User: What surface does this minibinder cover on its target, a putative bacterial acetyltransferase?

Target: MNSFISDISASEYQEVVDVWEPSVRATHDFLQEEDIAYFKPLILEHYLDAVQLKAWRDEKNKILGFSGVADGNLEMLFIHPDSRGKGIGKTLLEYSITYLNVTKVDVNEQNEQAVGFYLKQGFTQIGRSEKDPTGKPYPILHLQLNP

Starting binder: QSLRRRYFNPSNRVLTRIIRKFLRKYKDGELTLEEAFEKNLEFLDMAGFTPEGKEELIEAFNREYEIMLAQ

The two are predicted to dock like this:
Amino acid sequence: MNSFISDISASEYQEVVDVWEPSVRATHDFLQEEDIAYFKPLILEHYLDAVQLKAWRDEKNKILGFSGVADGNLEMLFIHPDSRGKGIGKTLLEYSITYLNVTKVDVNEQNEQAVGFYLKQGFTQIGRSEKDPTGKPYPILHLQLNP
Amino acid sequence: QSLRRRYFNPSNRVLTRIIRKFLRKYKDGELTLEEAFEKNLEFLDMAGFTPEGKEELIEAFNREYEIMLAQ
């Protein structure tokens, strides 16, 4: 097992957000400054505490990507855009499957790139919700590794 | 604008864990039941839940509260 994957402490949550922010900016042209300002406190104050976090770190211990797992579900997977193409996302996902018992992921139907990534890794669609968990009309695909 | 939520997709599992955090503080004596409920409602407002979404989560809160009491 590659030893680049390790735990994230609460003192590192700002560094995690500093990976999340450029990741979403690089892939979503319509993301506005008010969206970033809206999501940051939610992530810092609530969502990172609600998952088991793992970092993929370089030799200087800098977080280049991270995952968040809750109850066998992959809740978060974000890679700094400068570090894409190095297999970090696949490595974190494989670690989550092997060591954190991940079998499921929920993904916005409109996020075609993420859907494609998970399908390529062996996940299949087992369901769909018309609304996201907050009640807004953003369809969610429910994907599972074959049982 | 209507697509803004798709980057941040908290599942019911994550939401349940946050609800449980405030309920655990009630059980530990750090919060009253009313304070725990209020903090959960504040979280739901911050997270932008629709009235329908809030109603569903209030039902989930009641279920988690019942489970906590049974332990």
């Amino acid at each position: 097992m590659n030893s680049f994957i390790s735990d994230i402490s609460a003192s590192e949550y700002q560094e995690v957000v500093d990976v999340w922010e450029p990741s979403v900016r690089a892939t979503h042209d319509f993301l506005q400054e008010e969206d970033i300002a809206y999501f940051k406190p939610l992530i810092l104050e609530h969502y990172l505490d609600a998952v088991q976090l793992k970092a993929w770190r370089d030799e200087k211990n800098k977080i280049l990507g991270f995952s968040g797992v809750a109850d066998g579900n992959l809740e978060m997977l974000f890679i700094h855009p400068d570090s894409r193409g190095k297999g970090i996302g696949k490595t974190l996902l494989e670690y989550s499957i092997t060591y954190l018992n991940v079998t499921k992921v929920d993904v916005n139907e409109q996020n075609e790139q993420a859907v494609g990534f998970y399908l390529k890794q062996g996940f299949t669609q087992i369901g769909r919700s018309e609304k996201d968990p907050t009640g807004k009309p953003y369809p969610i695909l429910h994907l599972q590794l074959n049982p | 604008q209507s697509l803004r939520r798709r980057y941040f997709n908290p599942s019911n599992r994550v939401l349940t864990r946050i609800i449980r955090k405030f309920l655990r503080k009630y059980k530990d004596g750090e919060l009253t039941l009313e304070e725990a409920f209020e903090k959960n409602l504040e979280f739901l407002d911050m997270a932008g839940f629709t009235p329908e979404g809030k109603e569903e989560l209030i039902e989930a809160f009641n279920r988690e509260y019942e489970i906590m009491l049974a332990q």

Model: It covers a helical face around target Y38, L42, H46 and Y47, strand residues including E75, and loops around F30 and T134. All structures and effects here are computed, and none is confirmed by experiment.

User: Y7, in the binder's opening loop, rests on target H28 and F30. Is Y7N a tighter or looser binder?

Model: Neither; predicted affinity matches the start, which remains the current lead. The candidate's placement is uncertain, so contacts cannot explain the tie.

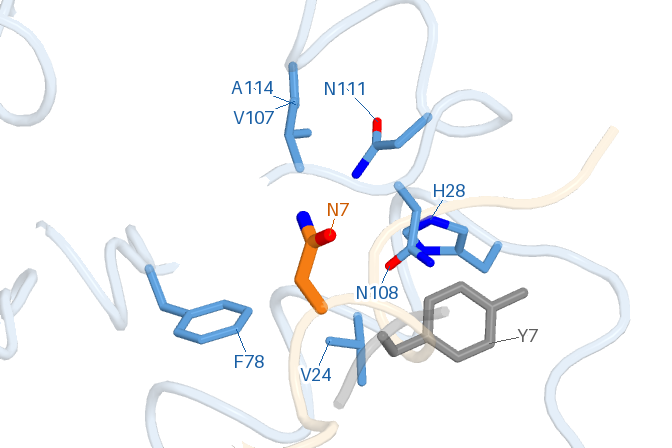
Y7N overlaid on the earlier pose near target H28 and F78, with the old side chain gray, the new one orange and target residues blue. The close-ups each come from a single predicted structure, whose polar contacts are dashed; a bond that most other predictions lack is treated as absent in the text.

User: In the binder's loops, R6 touches target F30, N108 and Q110, while G48 and T50 hydrogen-bond to the backbone-facing loop positions K136 and T134, respectively. Would R6F, G48M and T50N together be stronger or weaker?

Model: Neither; predicted binding is comparable, so the start stays. The binder shifts, putting F6 against target E75, M76 and L77, while M48 hydrogen-bonds to Y38 and N50 to G135. New contacts may simply offset lost ones.

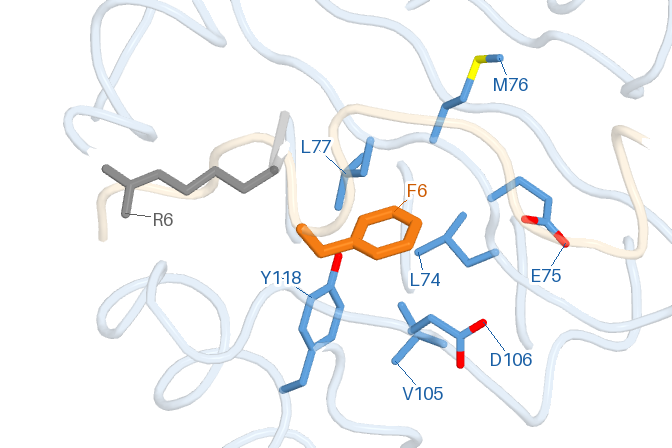
R6F near target E75, M76 and L77, with the old binder overlaid on the new pose.

User: Binder loop residue F8 contacts target F39, I43 and Y47, and N9 grazes D132 and P133. Say we introduce F8Y and N9T: gain, loss or no real change?

Model: A predicted gain, making this the current lead. In a shifted pose, Y8 meets target Y47 and M76 and hydrogen-bonds to E75, while T9 settles against D132 and P133. The added hydroxyl and compact threonine could both help.

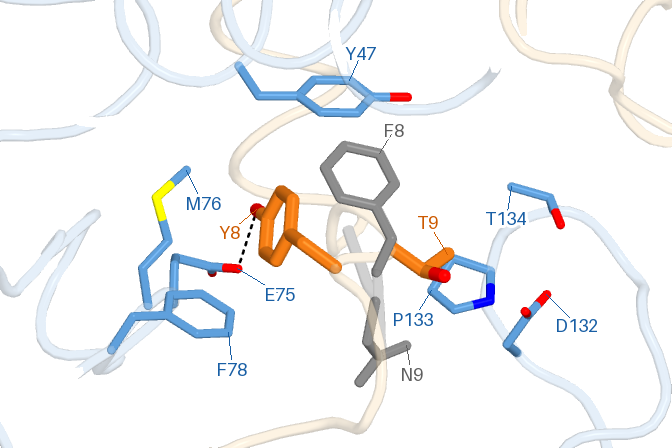
F8Y and N9T among target Y47, E75, M76, D132 and P133.

User: V14, in the binder's first helix, touches target E75. Is V14Y tighter or looser than the current lead?

Model: Much looser, by prediction, with no reliable placement. A large ring probably cannot fit where valine does.

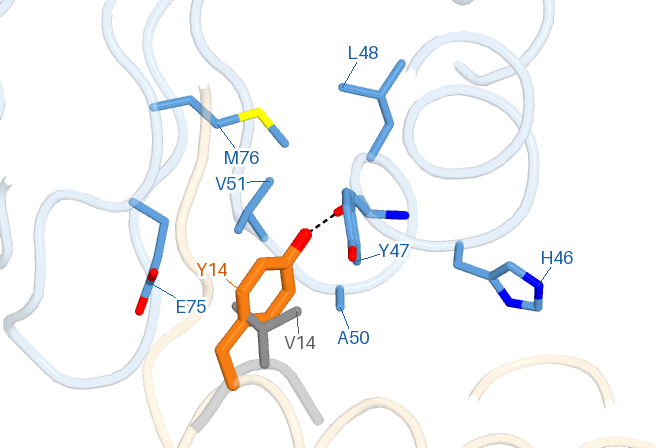
V14Y near target Y47, A50 and E75.

User: At the binder's tip, Q1 grazes target Q113 and L3 touches T27. First-helix R13 contacts target N73, near the similarly charged K104. Would Q1M, L3V and R13Q be stronger or weaker?

Model: Neither; modelled binding is about the same, and the lead stays. The pose moves, with M1 finding no steady partner, V3 touching target F30 and Q13 touching D71. These positions seem tolerant, though opposing effects could cancel.

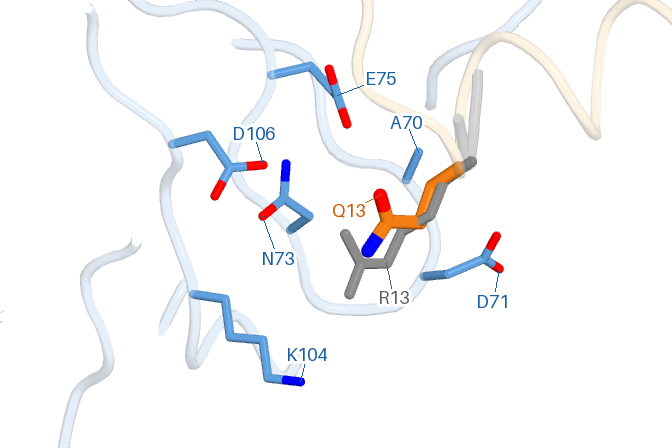
R13Q beside target D71, N73 and K104.

User: Binder T9 lies against target D132 and P133. Does T9Q bring a gain or a loss?

Model: A predicted loss. Q9 only brushes target D132, suggesting that short, branched threonine fits this loop better than a long, flexible amide.

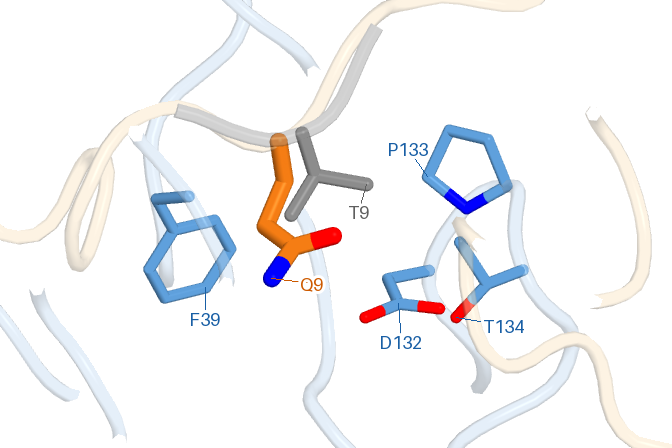
T9Q beside target D132 and P133.

User: First-helix I18 packs against target H46 and Y47. Is I18E tighter or looser?

Model: It is predicted to be far looser. E18 hydrogen-bonds to target H46 but leaves Y47, and the binder shifts. One polar bond probably cannot repay lost hydrophobic packing and the cost of burying a charge.

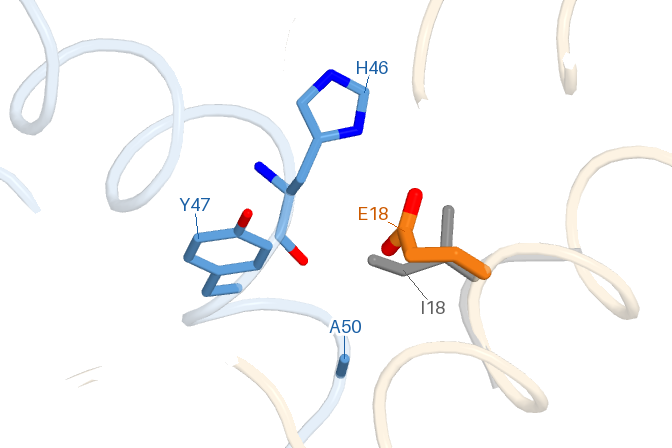
I18E facing target H46, Y47 and A50.

User: Binder Y7 now touches target F39, and loop residue S11 hydrogen-bonds to E75. Would Y7R with S11P be stronger or weaker?

Model: Much weaker in the prediction, with no dependable pose. Proline lacks serine's hydroxyl and arginine replaces an aromatic ring with a charge; either could be responsible.

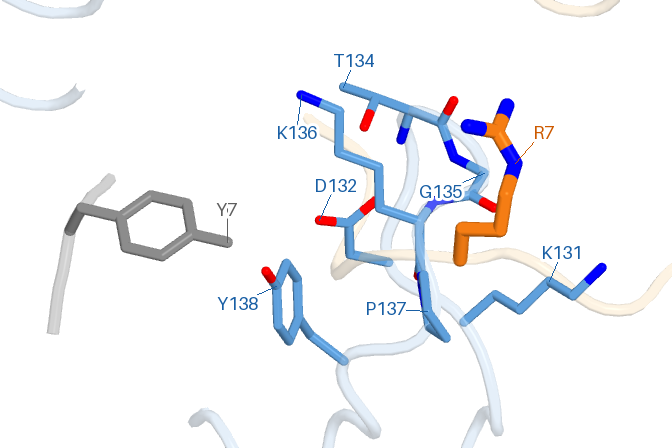
Y7R overlaid on the earlier pose, with target D132, K136 and Y138.

User: Binder loop residue P10 touches target Y47. In the second helix, F43 contacts target L42, H46 and Y47, and A47's backbone bonds to Y38. Gain or loss from P10V, F43D and A47Y?

Model: A large predicted loss, and the binding mode is unresolved. Aspartate against a hydrophobic patch is a plausible cause, but so are a looser loop or crowding by tyrosine.

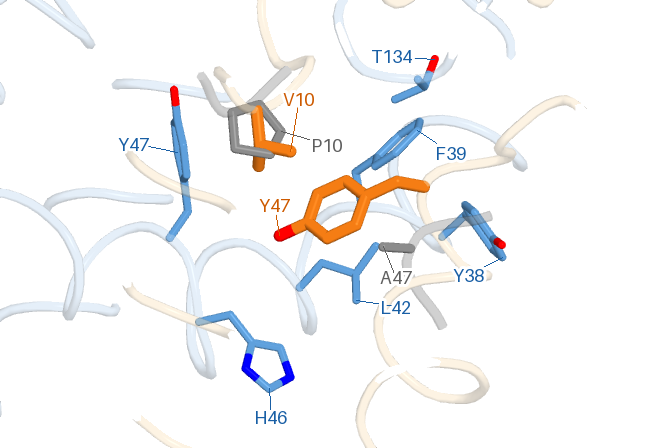
A47Y and P10V near target Y38, L42 and Y47.

User: G48, just after the binder's second helix, only skims target Y38 and K136. Is G48E tighter or looser?

Model: Far tighter, as computed, and it becomes the current lead. E48 lies against target Y38 and forms a salt bridge with K136. Glutamate seems to suit both neighbours, offering methylenes to the ring and a carboxylate to the lysine.

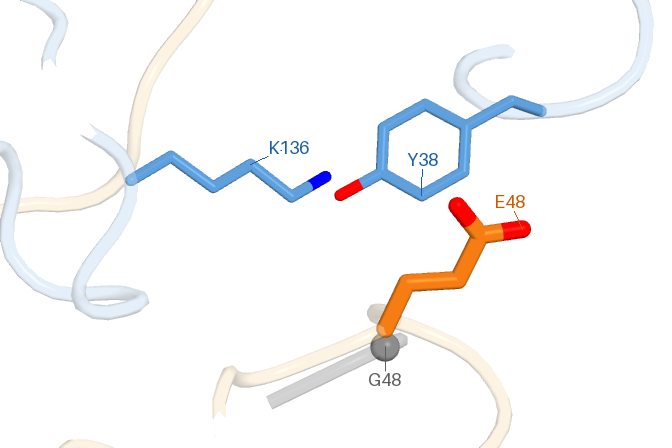
G48E with target Y38 and K136.

User: Binder Y8 contacts target Y47, E75 and M76, and second-helix M46 covers P41 and L42. Would Y8F with M46E be stronger or weaker?

Model: Weaker, the prediction says. F8 keeps hydrophobic contacts but loses target E75, while E46 leaves P41 and approaches the negative E45. The missing hydroxyl and charge repulsion may each contribute.

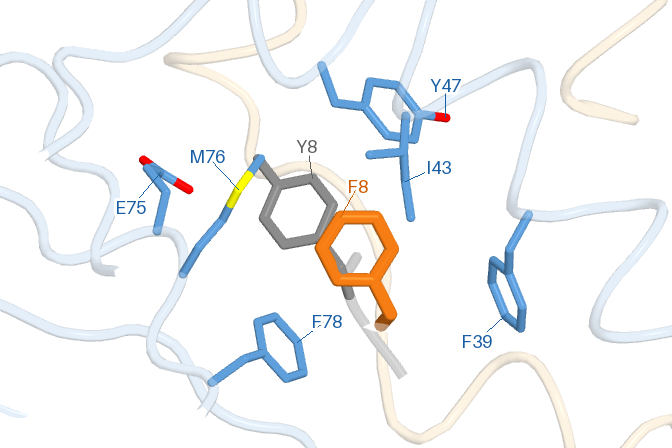
Y8F among target I43, Y47, E75, M76 and F78.

User: Binder E48 touches target Y38 and pairs with K136. Gain or loss from E48A?

Model: A large computed loss. A48 still touches target Y38 and makes backbone hydrogen bonds to it and K136, but the salt bridge is gone. Glutamate's charge and reach therefore seem to matter beyond merely replacing glycine.

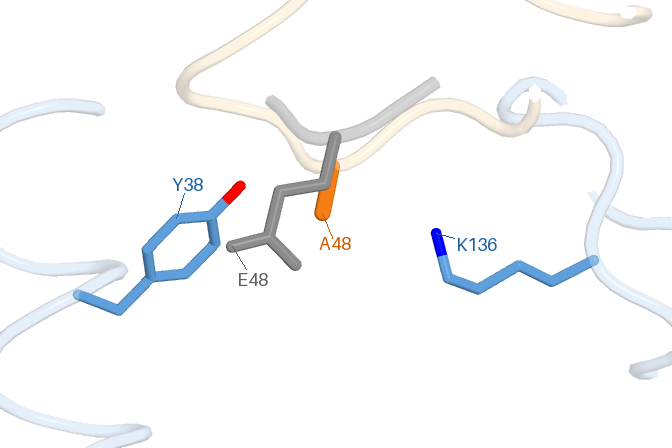
E48A with target Y38 and K136.

User: Binder P10 meets target Y47, first-helix L15 grazes P133, and M46 covers P41 and L42. With P10L, L15A and M46F, tighter or looser?

Model: Much looser by prediction, without a trustworthy pose. All three remain nonpolar, so shape or the binder's own folding may be at fault, but no single substitution can be blamed.

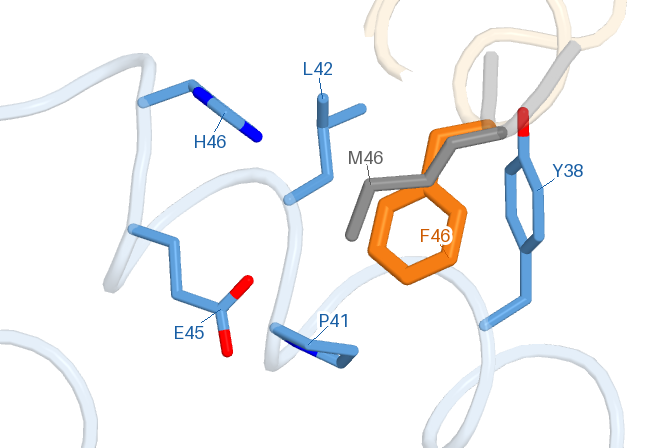
M46F near target P41, L42 and E45.

User: Binder Y8 sits against target Y47, E75 and M76. Would Y8H be stronger or weaker?

Model: It is modelled as far weaker. The pose changes, and H8 moves to target W20, V24 and F39. Both tyrosine and phenylalanine reach Y47 and M76, so histidine may be too small and polar to stay there.

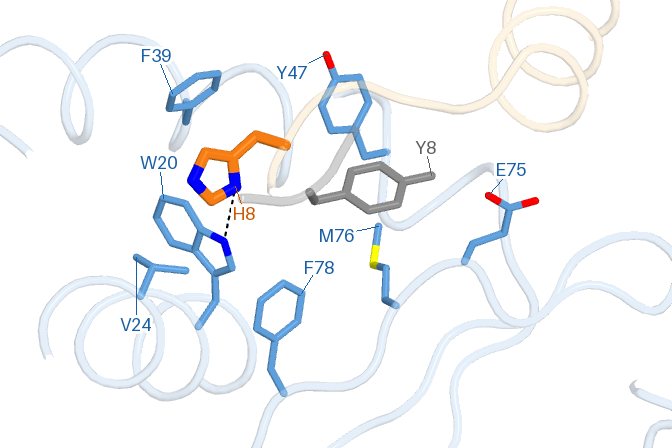
Y8H with target W20, V24, F39, Y47 and M76.

User: Binder loop residue F49 leans on target T134. Gain or loss from F49L?

Model: A large predicted loss. L49 still touches target T134, so the contacts explain little. Binder A47 does leave target L42, hinting that the ring supports the neighbouring backbone.

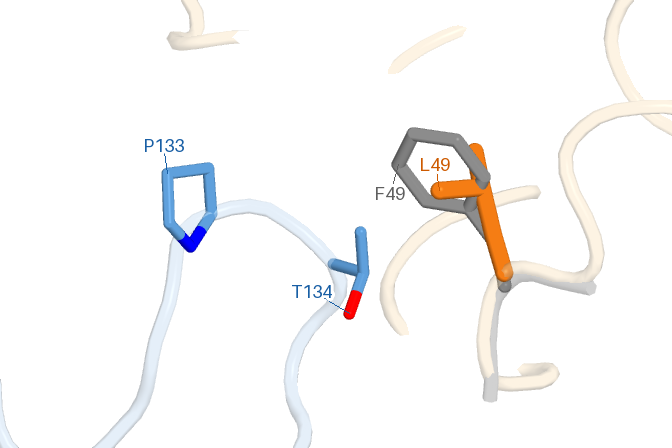
F49L beside target P133 and T134.

User: Binder R6 now grazes target N111, first-helix K21 forms a salt bridge with D49, and F49 touches T134. Are R6M, K21M and F49D together tighter or looser?

Model: Far looser in the prediction, with the binder's position unsettled. Losing the F49 ring again may matter, though K21M also removes a charge pair and R6M is not tested alone.

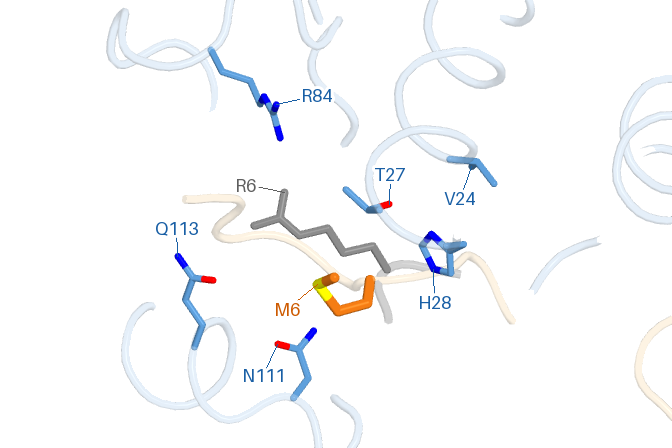
R6M near target H28, N111 and Q113.

User: Binder R4 lightly touches target H28, D35 and Y138. T50 shares a backbone hydrogen bond with target T134 and contacts G135 and K136. Would R4M with T50Y be stronger or weaker?

Model: Much weaker, as computed, and no clear pose emerges. Tyrosine might crowd the close backbone pairing, or methionine might forfeit attraction to acidic target D35.

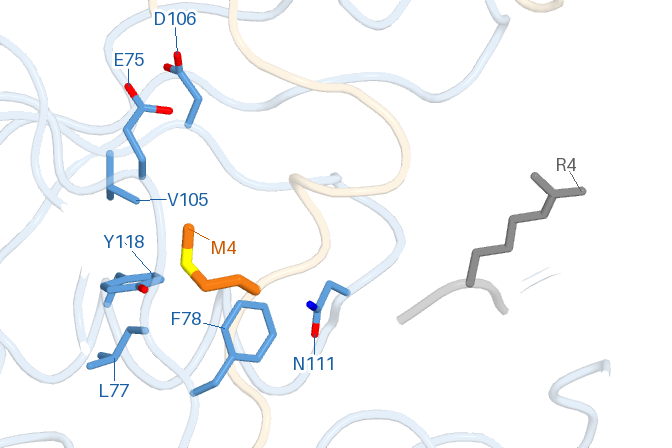
R4M overlaid on the earlier pose, with target E75, F78 and D106.

User: Binder I18 and F43 both contact target H46 and Y47, and F43 also reaches L42. Gain or loss from I18L with F43L?

Model: A large modelled loss. The binder shifts; L18 keeps its partners and adds target A50, but L43 holds only H46. The missing ring is a likely cause, although the altered branching at position 18 could contribute.

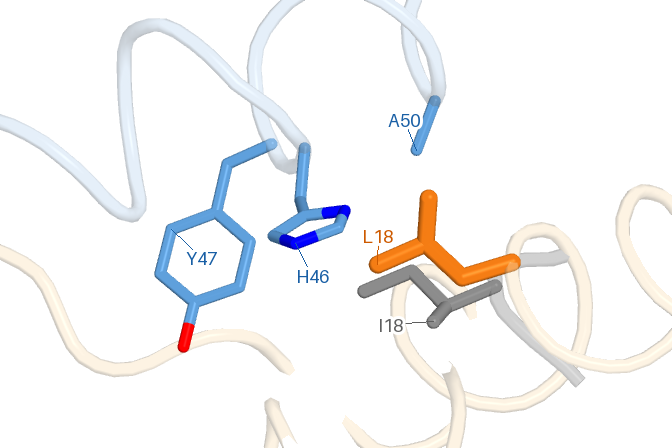
I18L facing target H46, Y47 and A50.

User: Binder S2 has no steady partner, R6 grazes target N111, and third-helix G53 skims T134. With S2K, R6P and G53A, tighter or looser?

Model: Tighter, by prediction, so this becomes the current lead. K2 stays free, P6 meets target N108 and Y138, and A53 rests on T134. Binder R4 also gains a backbone bond to target Y138, and R13 a salt bridge to D106. Proline may stiffen the loop and alanine steady the helix, but their shares cannot be separated.

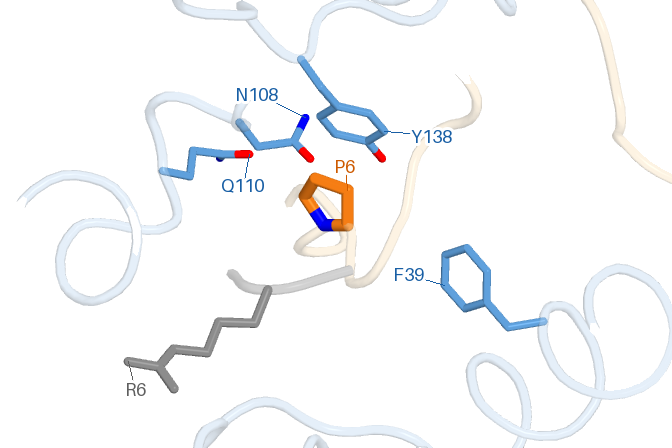
R6P near target N108, Q110 and Y138, with the old binder overlaid on the new pose.

User: Which design is best overall?

Model: That candidate, carrying S2K, R6P, F8Y, N9T, G48E and G53A. It is predicted to bind far better than the start, with a confidently modelled interface.

Final binder: QKLRRPYYTPSNRVLTRIIRKFLRKYKDGELTLEEAFEKNLEFLDMAEFTPEAKEELIEAFNREYEIMLAQ

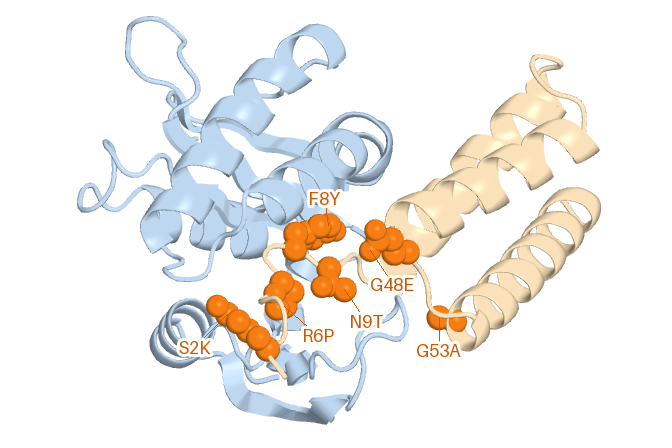
The final complex, with the target pale blue, the binder pale orange and side chains differing from the start as orange spheres.

User: What does this target want from a binder?

Model: The predictions favor hydrophobic cover for target L42, H46 and Y47, supplied by binder I18 and F43, and a large aromatic at binder position 8 against target Y47 and M76. They favor glutamate at 48, beside target Y38 and K136, although the final model retains its packing without a clear salt bridge. Along the target's D132 to G135 loop, they favor compact T9 and aromatic F49.

Support comes only from combined substitutions for proline at binder positions 6 and 10, nonpolar M46, small A53, and the hydrogen-bonding S11 and T50. Around the edge, the final model pairs binder R4, R13, R17 and K21 with target acids.

The predictions argue against a bulky ring at binder position 14, an acid at 18, histidine at 8, glutamine at 9, and smaller side chains at 48 or 49. Even a swap that stays hydrophobic can be costly here.